The target is a DUF1795 domain-containing protein from a Phycisphaerae bacterium.

Target sequence: MSRTLAALLVCSSGLAAVAGRQSAGRLRFERNGFSIQALEGQPGDAPYTALMMFLPPSKGFAPNVNVVIQPYAGTIDEYAALSKKQFVAGKFKLIREAKVGKVGVLFEYSGRLQGRQLRWYARAILRGDKVYLVTATATKDQWAGVSGKLKACVDSFEIGKGEAPAAPASK

Starting nanobody, numbered sequentially along the chain: EVQLVESGGGQVETGGSLRLSCQASGSDSLIILEAWFRQRPGKEREFVATIILSMSMPTYGSSVKGRFTISRDNAKSTVYLQMNSLKPEDTAVYYCYAVEGLRESWGQGTQVTVSS

Folding the sequences together gives this model.
């Protein structure tokens, strides 16, 4: 935008969010015109779904990305080895595996689940005593058309540092 | 909405084994995970084991790790809990649980009683 004032006025919440008002934990959906404070909870010792995101459905299935956070006390290499054993147990076909930095693994795989032939693209990232599992899913027939968007979404996942200096608690 | 039906509960001696089953039916969206919870007498419901369906990835509560195994037969839409080396403190009603999209569903429970 050639005019800074116009860009600042285009999105009052966008400008306010970037202006450093405390919007930590606020989810913004600018294209749809809303925002909402994230629901905070204390998870127990079970895995839980932190986020689900959907593309438009076709033929009864909506391609999606979810984030599941699970307690885990091993190394990422042990997690990857267990995952591959579990792919065999689930009758899934591993297509590709790659390392993601020092503590992550990427899997692309396929298989049949709930009457559908599915494709998955998943990153598992270890931090502390947790694995963050970010999984894209679509049907085999949808994959060529949506995999670019799904993979870009999964690949964009980052675990924050959480060590920023305390922000002023002003209104 | 998914319907969950447990079976396989019963009475067994300390050190014995049981296998619980939970069959899922009527789902119209992707089930993300399935799990077993239990409620011991006088206690709140507690996590036992879960399986993330997209990776068949299991997770266990600390009190059962190494003794219990969760698994799934995807063709039958059935999740199992193999319980070995049972102790009296494993006596509880065991509940099947599923997350389907954004919905949670619970089975009606099956009683497991472990005698001395």
């Amino acid at each position: 935008m050639s005019r800074t004032l116009a860009a600042l006025l285009v999105c009052s919440s966008g400008l306010a969010a970037v202006a450093g008002r405390q919007s930590a934990g606020r989810l913004r959906f600018e294209r749809n015109g809303f925002s909402i404070q994230a629901l905070e909870g204390q998870p127990g010792d079970a895995p839980y779904t932190a986020l689900m995101m959907f593309l438009p459905p076709s033929k009864g299935f909506a391609p999606n990305v979810n984030v599941v956070i699970q307690p885990y006390a091993g190394t990422i290499d042990e997690y990857a080895a267990l995952s591959k054993k579990q792919f065999v147990a689930g009758k899934f076909k591993l297509i590709r595996e790659a390392k993601v930095g020092k503590v992550g693994v990427l899997f692309e795989y396929s298989g049949r689940l709930q009457g559908r032939q599915l494709r998955w693209y998943a990153r598992a990232i270890l931090r502390g005593d947790k694995v963050y599992l970010v999984t894209a899913t679509a049907t085999k027939d949808q994959w060529a058309g949506v995999s670019g968007k799904l993979k870009a979404c999964v690949d964009s996942f980052e675990i924050g540092k959480g060590e920023a200096p305390a922000a002023p608690a002003s209104k | 909405e998914v319907q969950l039906v447990e079976s396989g509960g019963g009475q067994v001696e300390t050190g014995g084994s049981l296998r619980l089953s939970c069959q899922a039916s009527g789902s119209d969206s992707l089930i993300i995970l399935e799990a077993w919870f239990r409620q011991r007498p006088g206690k709140e419901r507690e996590f036992v084991a879960t399986i993330i369906l997209s990776m068949s990835m299991p997770t266990y509560g600390s009190s059962v790790k190494g003794r219990f195994t969760i698994s799934r037969d995807n063709a039958k839409s059935t999740v199992y809990l193999q319980m070995n080396s049972l102790k009296p403190e494993d006596t509880a009603v065991y509940y099947c649980y599923a997350v389907e999209g954004l919905r949670e569903s619970w089975g009606q429970g099956t009683q497991v009683t472990v005698s001395s």

Every structure and binding outcome here is a computed prediction, with no measurement behind it.

Problem: In the binder's CDR2 loop, I52 rests against target V68 and L133, while T59 touches target P47 and hydrogen-bonds to Q70. What does I52L/T59R do?

Solution: It scores far below the starting design, and no reliable pose emerges. The reshaped side chain at 52 or the long, charged arginine may fit poorly, but this trial cannot separate them.

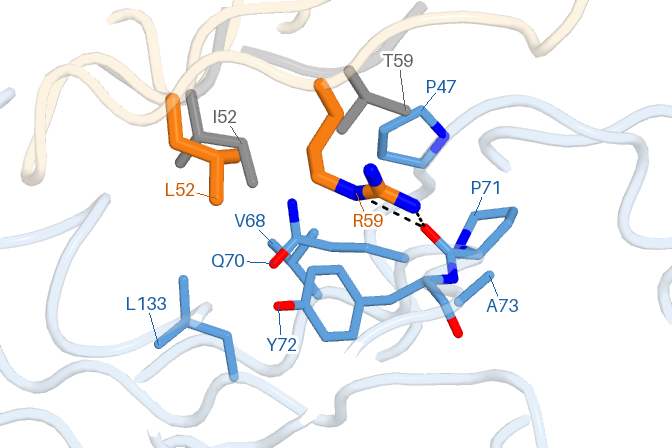
I52L/T59R near target P47, V68, Q70 and L133, with old side chains gray, new ones orange and target residues blue. Each close-up shows one of several predicted models, with close polar atoms joined by dashes; the text goes by what most predictions agree on, which may be fewer bonds.

Problem: What if I52V alone trims one carbon from the isoleucine touching target V68 and L133?

Solution: Predicted affinity decreases from the start. Valine only grazes target V68, Q70 and L133, and binder T59 loses its hydrogen bond to Q70. The shorter side chain seems to underfill the site.

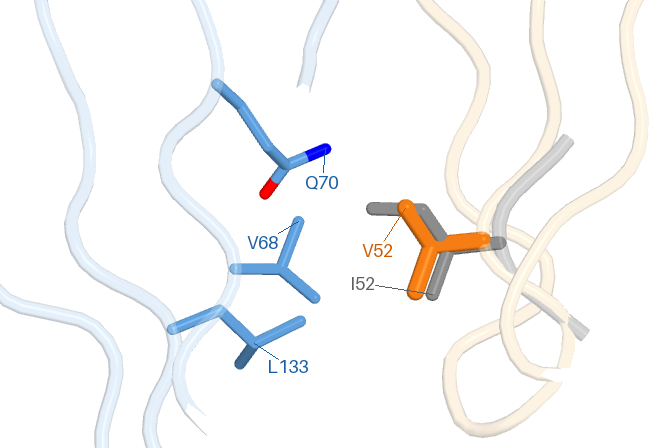
I52V beside target V68, Q70 and L133.

Problem: Binder S54, also in CDR2, lies against target W120 and hydrogen-bonds through its backbone to Y109. How does S54L fare?

Solution: It is far inferior to the start by the score, and its placement is uncertain. Leucine often suits aromatic neighbors, but may be too bulky here.

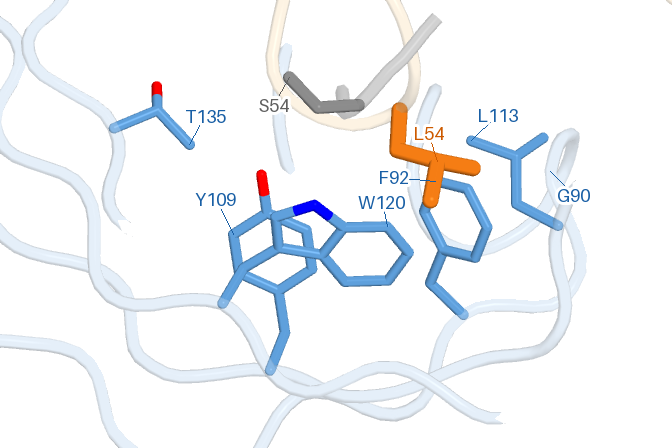
S54L laid onto the earlier design's pose, near target F92, Y109 and W120.

Problem: S27 in the binder's CDR1 hydrogen-bonds to target Q114, while S56 in CDR2 touches target Q86 and bonds to it through the backbone. What comes of S27D/S56L?

Solution: It scores about level with the start, which remains the best design so far. L56 keeps the backbone bond and reaches target F92, while D27 merely brushes target R116. Binder D28 and I32 gain contacts with target Q114 and T49 respectively, but CDR1's hydrogen bonds to Q114 disappear. Gains and losses may cancel.

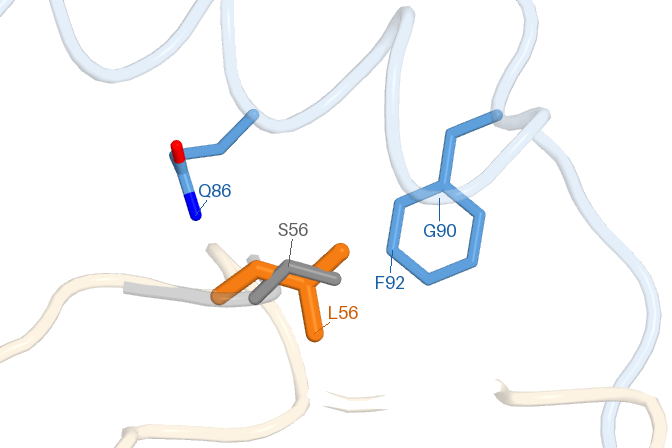
S56L with target Q86, G90 and F92.

Problem: In CDR1, binder L30 touches target F61, and binder I32 touches target M52. What happens with L30Y/I32A?

Solution: The variant scores below the start and has no dependable pose. Tyrosine might crowd its site, or alanine might leave a hydrophobic gap.

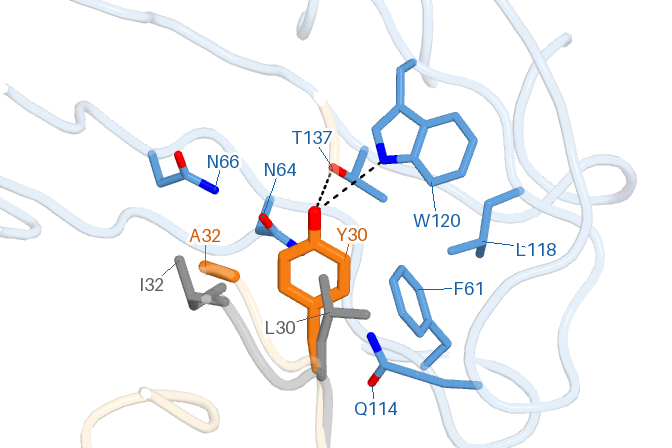
L30Y/I32A near target F61, N64, N66 and T137.

Problem: Binder S54 meets target Y109 and W120, while nearby M57 lies against target helix residues Y79, L82 and S83. How does S54T/M57L compare?

Solution: Predicted affinity decreases sharply from the start, with no trustworthy pose to explain why. Both mutations introduce branching, which a close fit might not accommodate.

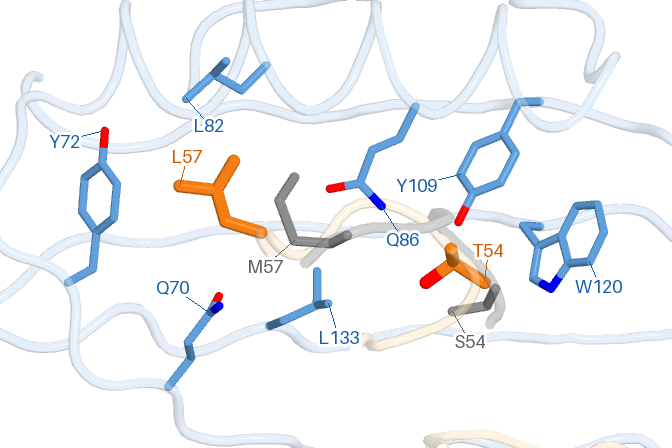
S54T/M57L among target L82, Q86, Y109 and W120.

Problem: Binder L33 in CDR1 has no steady target contact, and S54 sits by target Y109 and W120. What is the effect of L33I/S54P?

Solution: The pair scores above the start and becomes the best design so far. I33 reaches target Y48, while P54 gives up the backbone hydrogen bond and nestles among target F92, Y109 and W120. Elsewhere, binder L30 gains target T137, binder I52 trades target L133 for P47, and binder P58 leaves target Q86. Proline's compact ring plausibly suits the aromatic pocket and steadies the loop, though either mutation could account for the gain.

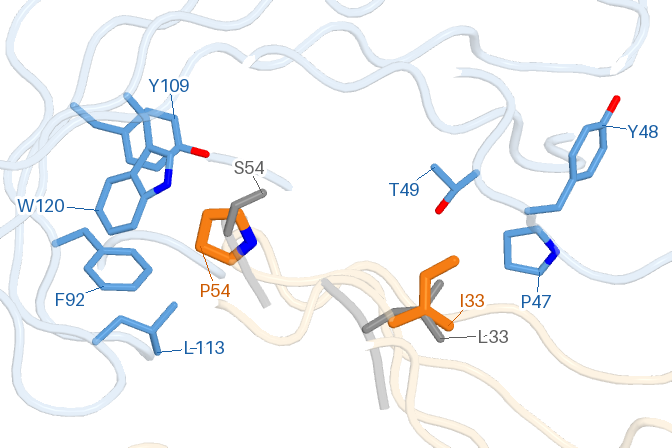
L33I/S54P with target Y48, F92, Y109 and W120.

Problem: Binder I31 touches target Q114 and bonds to it through the backbone. Binder T59 now touches target P47 and P71 while hydrogen-bonding to Q70. What does adding I31S/T59I do?

Solution: It scores far below the best design so far, and cannot be placed with confidence. Serine offers less packing surface and isoleucine lacks threonine's hydroxyl, so either could be costly.

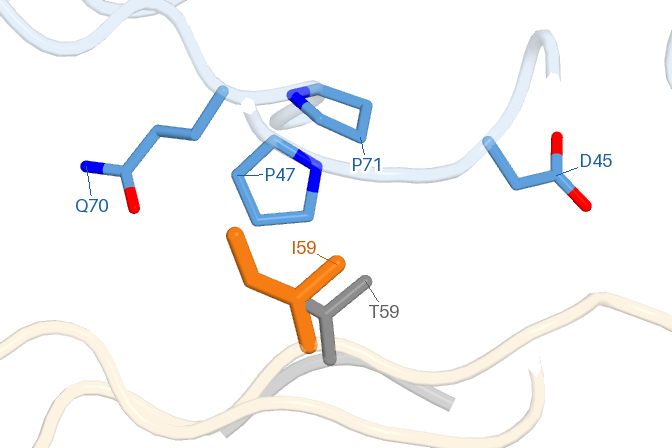
T59I near target D45, P47, Q70 and P71.

Problem: Binder P54 sits among target F92, Y109 and W120. What follows from P54M?

Solution: Predicted affinity decreases steeply. Methionine touches target W120 and T135 and restores the backbone bond to Y109, but loses F92. In CDR1, binder S27 and S29 lose their bonds to target Q114, and binder L30 leaves target L118. A long side chain here may shift the binder enough to disturb the neighboring loop.

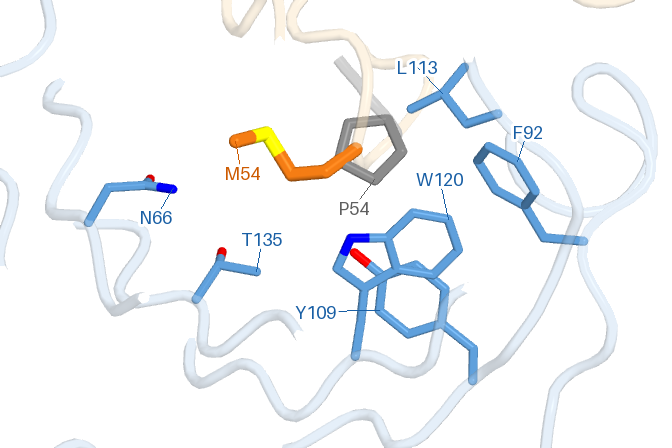
P54M among target F92, Y109, W120 and T135.

Problem: With L33I/S54P in place, binder I52 touches target P47, V68 and Q70, and binder T59 meets P47, P71 and Q70. How does I52L/T59R fare in this setting?

Solution: By the score it is far inferior to the best design so far, again without a reliable pose. The repeat suggests that at least one of these substitutions fits poorly in both backgrounds.

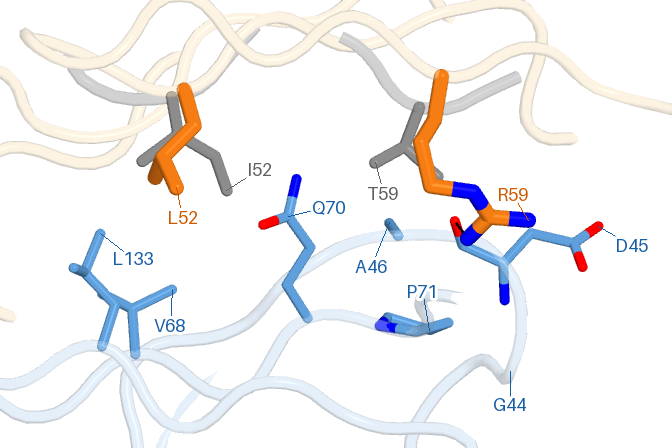
I52L/T59R near target D45, V68, Q70 and P71.

Problem: Binder S56 currently rests against target Q86. What does S56M change?

Solution: Predicted affinity increases, and S56M is carried forward with L33I/S54P. Methionine lies along target helix residues Q86, A89 and G90 and forms a backbone hydrogen bond to Q86, while binder P54 gains target T135. The flexible chain probably covers helix surface beyond serine's reach. The earlier leucine packed elsewhere and came with S27D, so it offers no clean comparison.

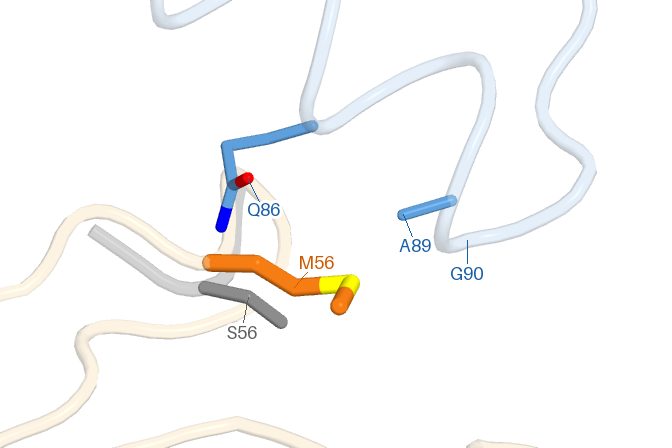
S56M beside target Q86, A89 and G90.

Problem: Binder P58 touches target L82 and makes a backbone hydrogen bond to Q70. In CDR3, binder L102 touches target M52. Where does P58D/L102G land?

Solution: It scores far below the best design so far. D58 only skims target Q86, and G102 hardly reaches M52. Binder T59 loses target P47 and Q70, although binder L30 and I32 pick up target Q114 and N66 respectively. Both mutations remove nonpolar surface and may loosen their loops.

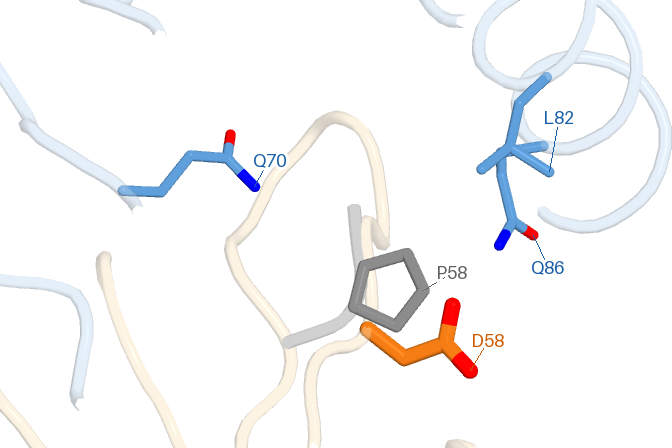
P58D with target Q70, L82 and Q86.

Problem: Neither V99 nor E104 in the binder's CDR3 contacts the target steadily. What does V99E/E104R do?

Solution: It is superior by the score, and both mutations join the best design so far. E99 hydrogen-bonds to target T49, while R104 finds no steady partner. A carboxylate reaching a polar group that valine cannot bond with is a plausible explanation, though the trial does not isolate it.

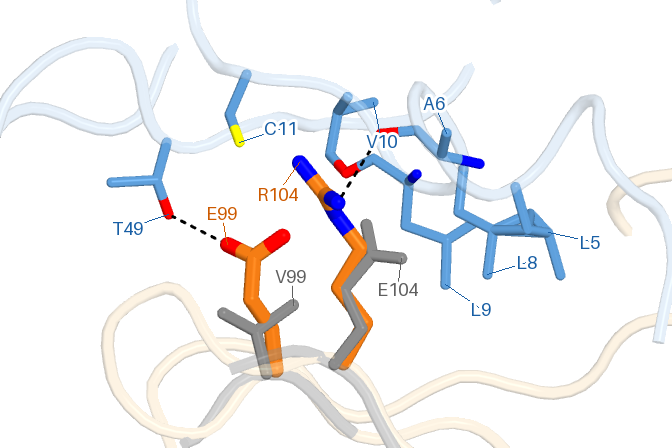
V99E/E104R with target L5, L8, L9 and T49.

Problem: Binder T59 touches target P47 and hydrogen-bonds to Q70, whereas binder R104 has no lasting contact. What is the result of T59Y/R104M?

Solution: Predicted affinity decreases. Tyrosine lies against target P47 and P71 but lacks the Q70 bond, and M104 makes no steady contact. Losing that bond is the likelier cause, consistent with the other trials that replace T59.

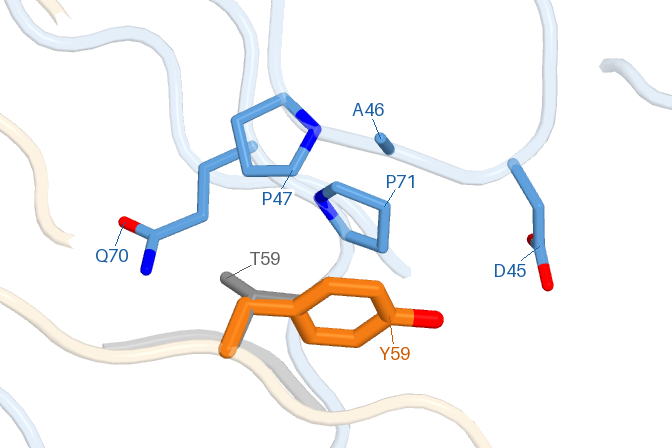
T59Y near target P47, Q70 and P71.

Problem: Binder R104 still has no steady target partner. What happens with R104A alone?

Solution: Predicted affinity is essentially unchanged, and R104 stays. Alanine also makes no steady contact. Arginine thus seems dispensable, which points toward V99E for the earlier gain, although removing E104's negative charge may have contributed.

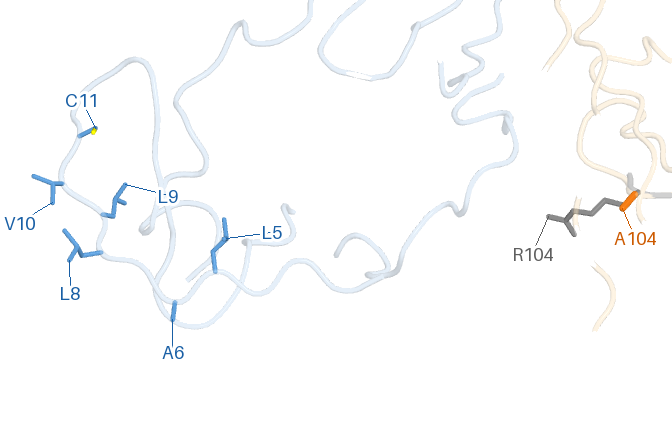
R104A with target L5, A6, L8 and L9.

The best design overall carries L33I/S54P/S56M/V99E/E104R. It scores far above the start and has a confidently predicted interface.

Final sequence: EVQLVESGGGQVETGGSLRLSCQASGSDSLIIIEAWFRQRPGKEREFVATIILPMMMPTYGSSVKGRFTISRDNAKSTVYLQMNSLKPEDTAVYYCYAEEGLRRSWGQGTQVTVSS

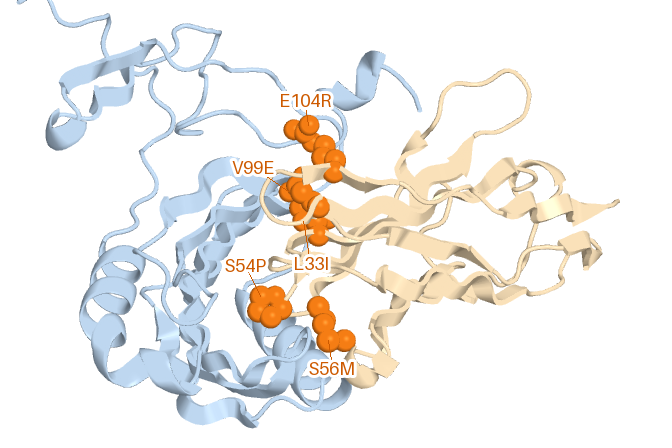
The final complex, with the target pale blue, the binder pale orange and the side chains of L33I/S54P/S56M/V99E/E104R as orange spheres.

For this target, the predictions favor a closely fitted, largely nonpolar CDR2. That means isoleucine at binder position 52 against target P47, V68 and Q70, and a compact proline at 54 among target F92, Y109 and W120. Flexible methionines at 55 to 57 cover the target helix from Y79 to G90, though only M56 is tested alone. Binder P58 and T59 add hydrogen bonds to target Q70, and every variant that replaces the small, polar T59 scores lower, always alongside another mutation.

Around that core, the favored design keeps hydrogen bonds from binder S27, S29 and I31 to target Q114, and adds one from binder E99 to target T49. Hydrophobic binder residues complete the fit: L30 on target F61, I33 on Y48, and I32 and L102 on M52. Position 104 accepts arginine or alanine about equally.

The predictions argue against shortening I52 or putting leucine or methionine at 54. With less certainty, because the evidence comes from paired mutations, they also disfavor giving up the hydrogen bonds to Q70 or stripping the side chains that cover M52.